# Shaping an antibody Fv against an Actinomadura barstar domain

The binder covers a largely helical face of a barstar (barnase inhibitor) domain-containing protein from Actinomadura. Aspartates and glutamates crowd this surface, interrupted by arginines and a hydrophobic patch. All structures and binding effects described here are computed, not measured.

Target sequence: MTSLPPWLTVTSDPAPAVVDGHACRTRAAFFREAARALKFPAHFGQNWDAFLDCLRDLDRPALIVVHADELLADEDPRQLAILFEILSEEELPTTLTASPGKLPTLHARLTAVLH

Starting Fv: VH: QVQLQESGPGLVKPSETLSLTCTVSGGSVSESGVRWGWIRQPPGKGLEWIGSINSGGRTYYNPSLKSRVTISVDTSKNQFSLKMNSMTAADTAVYYCARTSRLRRGRGSRRTVDAIAYWGQGTLVTVSS VL: QSALTQPPSVSGAPGQRVAISCTGSSASDDFRDYRHWYQQLPRTAPKLLIYGNSDRPSGVPDRFSGSQSGTSASLVITGLQPEDEADYFCQSYLFLGKSVVFGTGTKVTVL

Computed backbone of the complex, before any changes:
Amino acid sequence: MTSLPPWLTVTSDPAPAVVDGHACRTRAAFFREAARALKFPAHFGQNWDAFLDCLRDLDRPALIVVHADELLADEDPRQLAILFEILSEEELPTTLTASPGKLPTLHARLTAVLH
Amino acid sequence: QVQLQESGPGLVKPSETLSLTCTVSGGSVSESGVRWGWIRQPPGKGLEWIGSINSGGRTYYNPSLKSRVTISVDTSKNQFSLKMNSMTAADTAVYYCARTSRLRRGRGSRRTVDAIAYWGQGTLVTVSS
Amino acid sequence: QSALTQPPSVSGAPGQRVAISCTGSSASDDFRDYRHWYQQLPRTAPKLLIYGNSDRPSGVPDRFSGSQSGTSASLVITGLQPEDEADYFCQSYLFLGKSVVFGTGTKVTVL
């Protein structure tokens, strides 16, 4: 058949799930927004072990966080550390975005939890 | 099924480096979602986890041993390895390689947990002059 | 970092019930706060006996059961048999699941 033009991609990969860090400042809000964006089943248990289990059932999941400087910002830093440990262990493709003025804040939070 | 076999010297002199290799059969060291690990047991004593490595090359080490331990993978040989520097008599033990696997919880549950489901037979390493 | 504490030994007659405690600090956020149990027969490698507090791998008899309450977990053997004479280790994860810790071990003696 025909080759596609270079500007057009056809794929069976799922679209990345998008969450807004502004709506995910707390753990409970993050679980709600992630469950919606990643399409977790209704019986999702709203805890980190259940989050990991649901991720493991997905076909090639990927995540984009906008306003990522606000992600879990109202929680103890250990909550963000748990999230990133899960994402790292599962090798889940993740893109964090923030306005240019917020990048130093985001980098500082990442440095605090990624080691 | 997956099988693990340790190989390496049974005798190491004090201050030298231990090198052990675990050969994996019935599966791949590159398998996503598992960890490959090393555990030791001094004679007559309990189990001590040394460290683990995942398919992406990320390592996890026992903090008490971290400064002298290196775990690596050789995908071309389907092996993973342990190096432990500065061996002393206190390091005399049976050394096991192991695989941490994702196991399904209960009947009808989609939940999983990680547990050390596969163990090698173990190899005794004696540190003596 | 911290060890899981088990009694050094327990004993029972054939047919009896024995229980092994495993006590230690849990993860502060409940992430991966499970207890796993391993049986080590004499001169053999450990074998996974119980995982996720209470689940049995295929081939493990139902006379072996596990539970957890708070910072303590328990392995129970009912209908004790001579072949159950072994060392038993509990295990958990620490530091957000990064580290593995084993219990101090319990020798089960069948009288």

Numbering runs sequentially along each chain, without an antibody numbering scheme. Binder residues carry VH or VL, and residues without that prefix belong to the target.

At the outset, VH arginines reach Asp57, Glu85, Glu89 and Glu90, while VL Phe31 lies on the patch formed by Trp48, Leu52, Ile82 and Ile86. Each variant is made from the working design, the best one so far.

## 1. VH Tyr60 to Met and VL Leu96 to Pro

VH Tyr60, in CDR-H2, only grazes Glu85 and Glu89, while VL Leu96, in CDR-L3, rests on Ala81 and Ile82. Judged against the working design, the paired substitutions confer diminished predicted binding and are dropped.

The variant has no reliable pose. Proline may distort CDR-L3, or the tyrosine may matter more than its light contact suggests; the two effects cannot be separated.

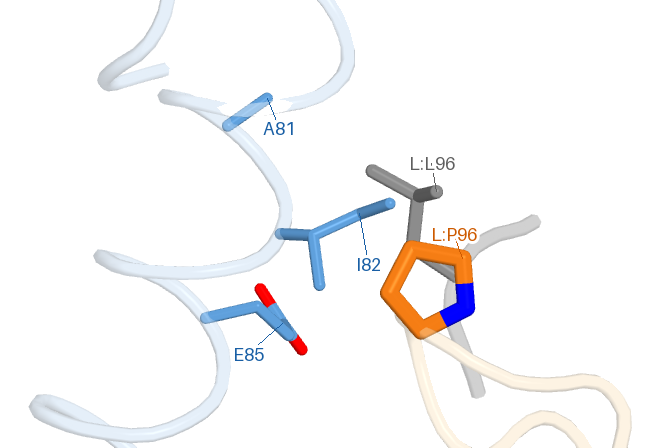
VL Leu96 to Pro beside Ala81, Ile82 and Glu85, with the old side chain gray, the new one orange and target residues blue. Here and below, any dashes link polar atoms that lie close in one sampled model; only those that persist from model to model count as bonds in the text.

## 2. VH Arg102 to Gln

This CDR-H3 arginine forms a salt bridge with Glu90 and lies against Arg56 despite their like charges. Prediction places the glutamine variant below the working design, so the arginine stays.

No dependable pose emerges. Glutamine removes the repulsion but also the ion pair, and the attraction to Glu90 probably counts for more.

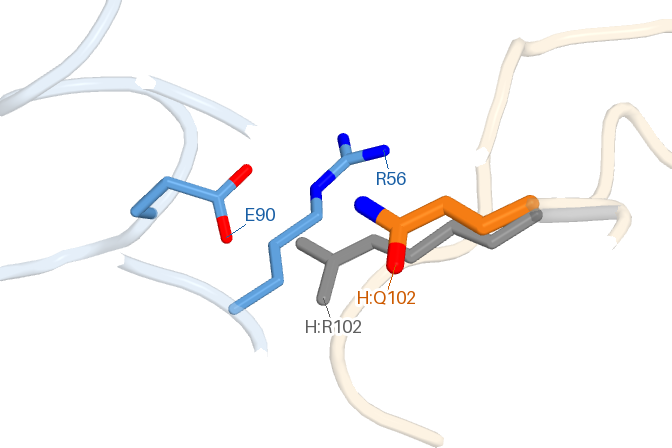
VH Arg102 to Gln near Arg56 and Glu90, with the variant laid onto the earlier design's pose.

## 3. VH Gly33 to Lys

CDR-H1 is altered at a glycine that makes no lasting contact with the target. The binder's predicted grip tightens, and this variant becomes the working design.

The lysine only brushes Glu89, Glu90 and Glu91. A positive charge beside this acidic run plausibly helps through longer-range attraction, even without a defined salt bridge.

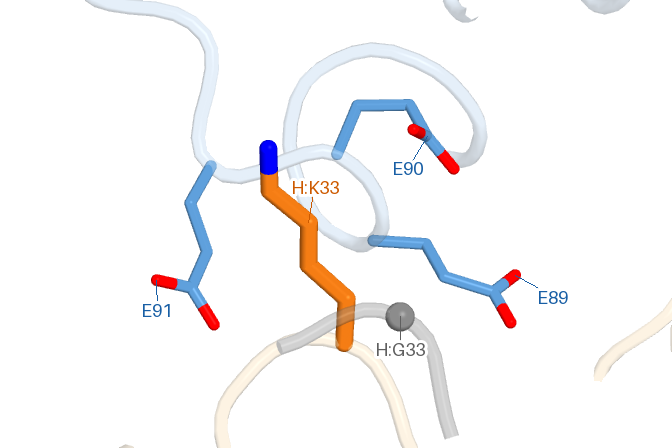
VH Gly33 to Lys beside Glu89, Glu90 and Glu91.

## 4. VH Arg58 to Thr

In CDR-H2, VH Arg58 pairs with Glu85 and hydrogen-bonds to Ser88. The threonine variant is predicted to be about as effective a binder as the working design, and it is not adopted.

Threonine has no steady contact, and VL Leu96 also leaves Ala81. The arginine's bonds seem to contribute little overall, perhaps because water competes well for these polar groups.

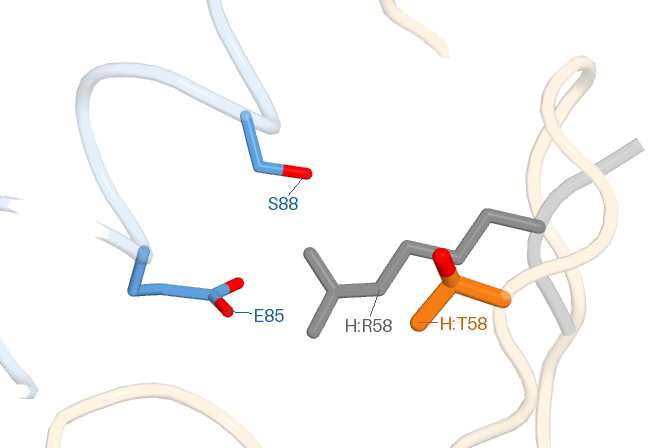
VH Arg58 to Thr near Glu85 and Ser88.

## 5. VL Leu96 to Ile

The leucine sits against Ala81 and Ile82. Exchanging it for its β-branched isomer is expected to leave the complex about as strong as before, so leucine is retained.

Isoleucine rests on Glu85 and Ile86 instead, and CDR-L1 shifts. VL Asp30 gains contacts with Arg27, Trp48 and Asp49, while VL Ser28 loses Arg78, VL Asp29 loses Ile82 and VL Phe31 loses Leu52. The gains and losses appear to cancel.

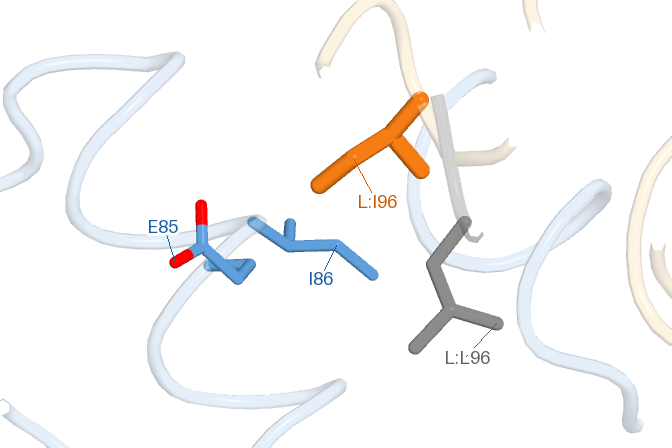
VL Leu96 to Ile near Glu85 and Ile86, with the old binder laid onto the new pose.

## 6. VL Phe95 to Ile

This CDR-L3 phenylalanine has no persistent contact with the target. Swapped into the working design, isoleucine boosts predicted binding and is carried forward.

The new side chain settles onto Trp48, Leu52 and Ile86, suggesting that a compact aliphatic group fits the hydrophobic patch where the ring does not. The wider interface adjusts too: VH Ser32 bonds to Glu91, VH Tyr60 to Glu85 and VH Arg102 to Glu89, while VH Arg110 gives up its salt bridge with Asp57.

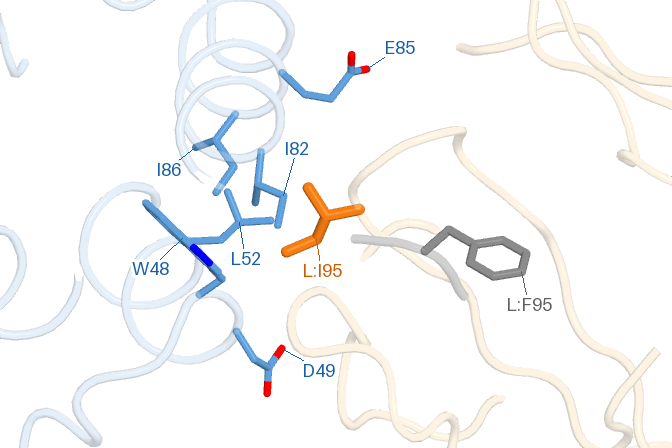
VL Phe95 to Ile among Trp48, Asp49, Leu52, Ile82, Glu85 and Ile86, with the old binder laid onto the new pose.

## 7. VL Asp30 to Phe

In the current pose, this CDR-L1 aspartate forms a salt bridge with Arg78 and touches Ile82. Compared with the working design, phenylalanine confers poorer predicted binding and is set aside.

The ring finds no stable partner. VH gains hydrogen bonds to Ser88 and Glu91 but loses others to Asp57 and Glu85. The likeliest cost is the missing charge opposite Arg78.

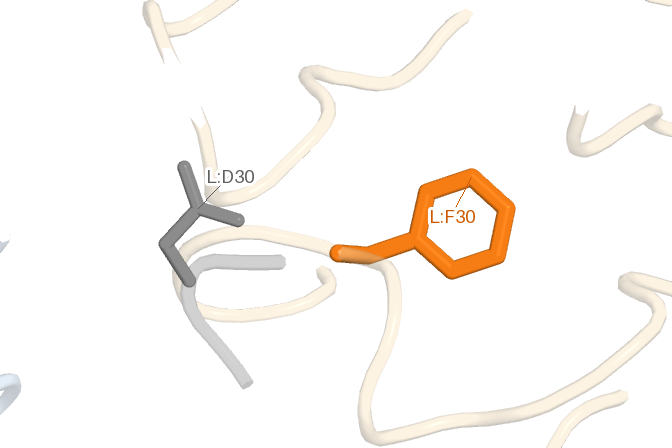
VL Asp30 to Phe, with the old binder laid onto the new pose and no target residue close enough to draw.

## 8. VH Thr112 to Trp

VH Thr112, in CDR-H3, hydrogen-bonds to Arg56 through its backbone. The calculation puts the tryptophan variant far below the working design, and threonine stays.

Tryptophan keeps that bond and adds packing against Arg56, and VH Arg111 gains a salt bridge with Asp53. However, VH Ser109 loses Asp57 and VH Arg110 loses Asp59. The bulky indole may displace the loop, though these contacts do not fully explain so large a drop.

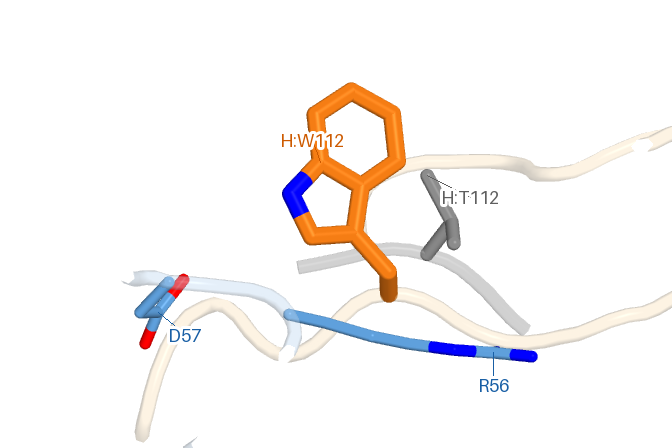
VH Thr112 to Trp beside Arg56 and Asp57.

## 9. VH Arg111 to Trp

This substitution alters a CDR-H3 arginine that lies along Asp53 and Asp57 and forms a salt bridge with the latter. The modelled grip loosens greatly, and the variant is discarded.

Its pose cannot be assigned with confidence. A flexible cation suits neighbouring carboxylates, whereas a rigid, neutral indole would presumably cover them without balancing their charge.

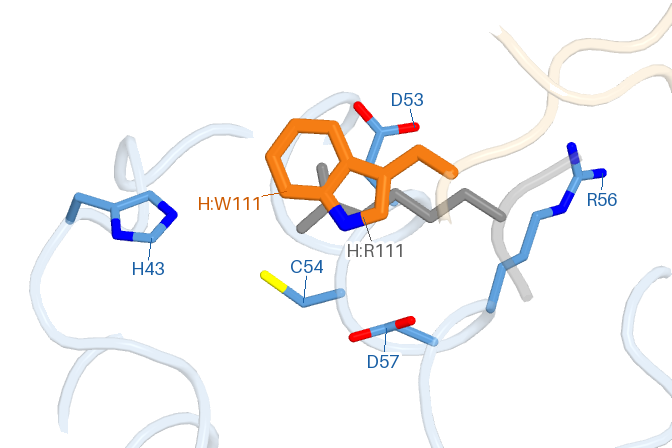
VH Arg111 to Trp near His43, Asp53, Cys54, Arg56 and Asp57.

## 10. VL Asp30 to Met

Methionine now replaces the aspartate that pairs with Arg78 and touches Ile82. The variant is predicted to be a much weaker binder than the working design, which keeps its aspartate.

Methionine makes no lasting contact, and neighbouring VL Asp29 loses both Arg78 and Gln79. Since aromatic and flexible hydrophobic replacements both fall short, the carboxylate is probably what holds this part of the loop in place.

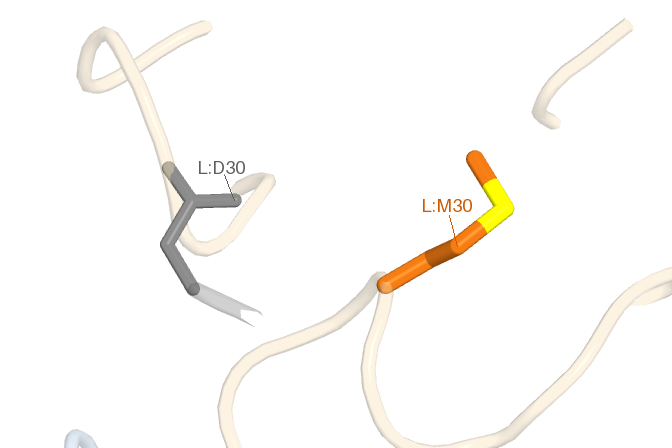
VL Asp30 to Met, with the old binder laid onto the new pose and no target residue within drawing range.

## 11. VL Asp29 to Asn

VL Asp29 also pairs with Arg78, and it hydrogen-bonds to Gln79. Changing its carboxylate to an amide is expected to weaken the complex greatly, so the change is not kept.

Asparagine holds neither partner, and VL Asp30 lets go of Arg78 and Ile82 as well. The side chain's shape hardly changes, which points to charge as the cause. The adjacent aspartates appear to support each other.

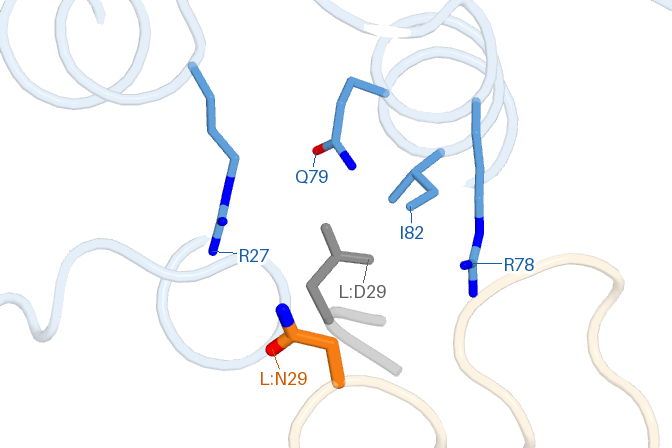
VL Asp29 to Asn near Arg27, Arg78, Gln79 and Ile82.

## 12. VH Arg58 to Trp

At this stage VH Arg58 retains its salt bridge with Glu85. Placed in the working design, tryptophan impairs predicted binding and goes no further.

The indole reaches Leu114, CDR-H1 and CDR-H2 gain bonds to Glu91, and CDR-H3 rearranges around Asp57. Threonine also gave up the salt bridge, at little apparent cost in an earlier background, so bulk and a shifted pose are the likelier problems.

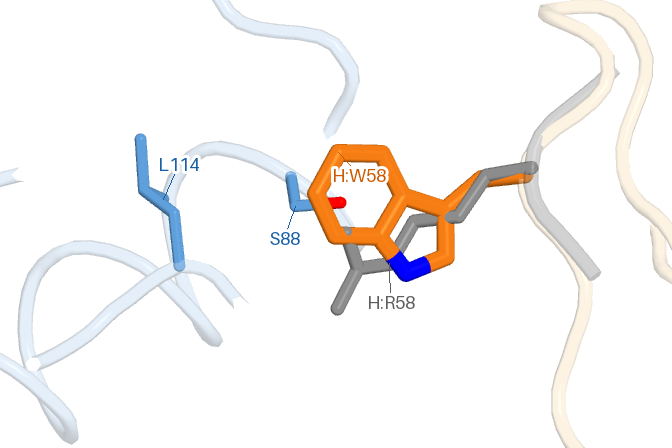
VH Arg58 to Trp near Ser88 and Leu114, with the old binder laid onto the new pose.

## 13. VH Ser109 to Thr and VL Ser28 to Asp

Both serines make hydrogen bonds, VH Ser109 from CDR-H3 to Asp57 and VL Ser28 from CDR-L1 to Arg78. Judged against the working design, the pair confers reduced predicted binding, and both serines remain.

Threonine only skims Asp57. The new aspartate does not engage Arg78 despite its complementary charge, and VL Asp29 loses Arg78 and Gln79. Either substitution, or both, could be responsible.

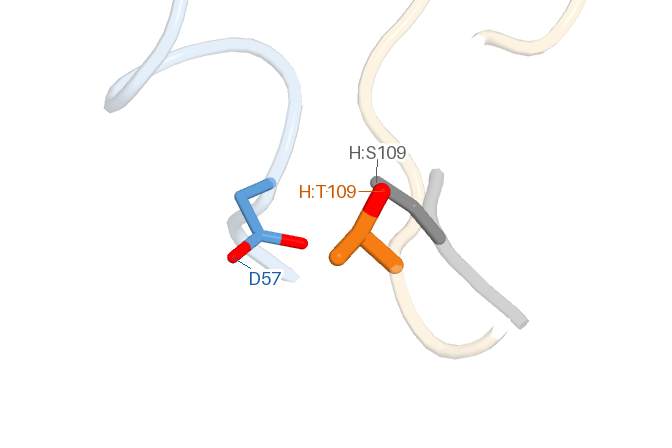
VH Ser109 to Thr beside Asp57.

## 14. VL Tyr34 to Ile

This CDR-L1 tyrosine leans on Asp53 and hydrogen-bonds to it. Prediction places the isoleucine variant far below the working design, so tyrosine is kept.

Isoleucine makes no steady contact, probably because it lacks both the reach and the hydroxyl. VH Arg105 picks up a salt bridge with Asp53, but that apparently fails to compensate, and the VH Ser32 bond to Glu91 disappears too.

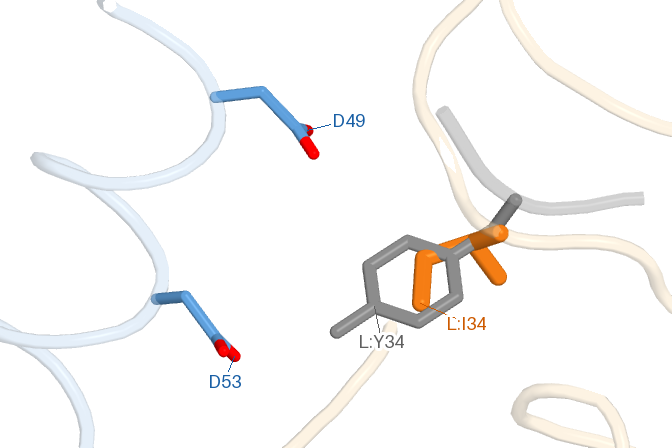
VL Tyr34 to Ile near Asp49 and Asp53.

## 15. VL Asp33 to Asn and VL Lys98 to Phe

VL Asp33, in CDR-L1, bonds to Asp49 through its backbone, bringing like charges together. VL Lys98, in CDR-L3, lies against Glu85 and Glu89 without a salt bridge. With both altered, the predicted grip tightens, and the pair is carried forward.

Asparagine keeps the backbone bond without the repulsion. Phenylalanine still covers the glutamates and also reaches Leu52 and Ile86, while VH Asn54 gains a bond to Ser88. Charge relief and extra hydrophobic burial are both plausible, but neither substitution is tested alone. The VH Arg102 bridge to Glu89 vanishes here as it does in many lower-ranked variants, so its loss alone is unlikely to explain their results.

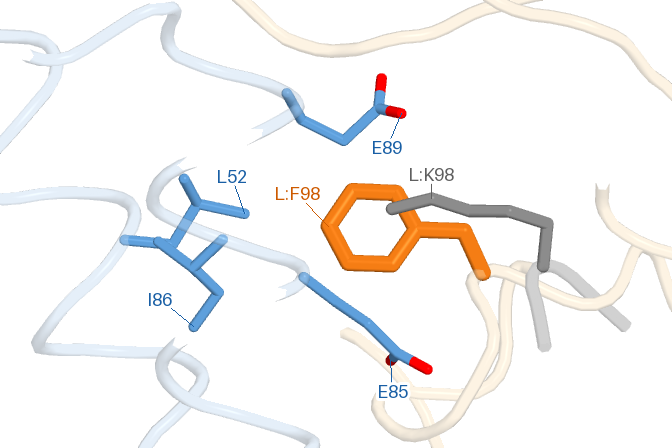
VL Lys98 to Phe against Leu52, Glu85, Ile86 and Glu89.

## The resulting design

The best design overall combines VH Gly33 to Lys with VL Asp33 to Asn, VL Phe95 to Ile and VL Lys98 to Phe. It is predicted to bind far better than the starting Fv, with moderate confidence in the modelled interface.

Final Fv: VH: QVQLQESGPGLVKPSETLSLTCTVSGGSVSESKVRWGWIRQPPGKGLEWIGSINSGGRTYYNPSLKSRVTISVDTSKNQFSLKMNSMTAADTAVYYCARTSRLRRGRGSRRTVDAIAYWGQGTLVTVSS VL: QSALTQPPSVSGAPGQRVAISCTGSSASDDFRNYRHWYQQLPRTAPKLLIYGNSDRPSGVPDRFSGSQSGTSASLVITGLQPEDEADYFCQSYLILGFSVVFGTGTKVTVL

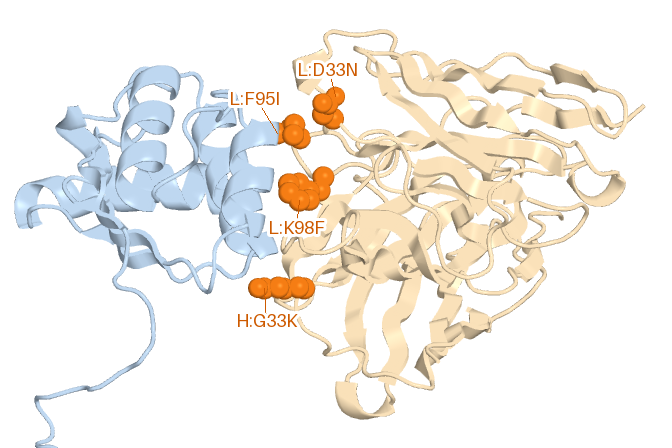
The final complex, with the target pale blue, the binder pale orange and side chains that differ from the start as orange spheres.

## What this target wants from a binder

The predictions favor positive charge along the acidic surface: VH Arg111 at Asp53 and Asp57, VH Arg102 at Glu90, and VH Lys33 beside Glu91. In the final model, VH Arg35, VH Arg110 and VL Arg32 add salt bridges, and VH Asp114 pairs with Arg56. Asp53 also suits a long hydrogen-bond donor such as VL Tyr34.

On the patch of Trp48, Leu52, Ile82 and Ile86, they favor well-fitted hydrophobic side chains from CDR-L3. Isoleucine is preferred at VL 95, and leucine or isoleucine serves at VL 96. Phenylalanine at VL 98 is supported only together with a neutral VL Asn33 beside Asp49.

They also favor keeping VL Asp29 and VL Asp30, although their Arg78 bridges are not among the final model's contacts. The changes to avoid are neutralizing those aspartates, removing the charge at VH 102 or VH 111, and putting tryptophan at VH 58 or VH 112, where it finds new packing yet lowers predicted binding.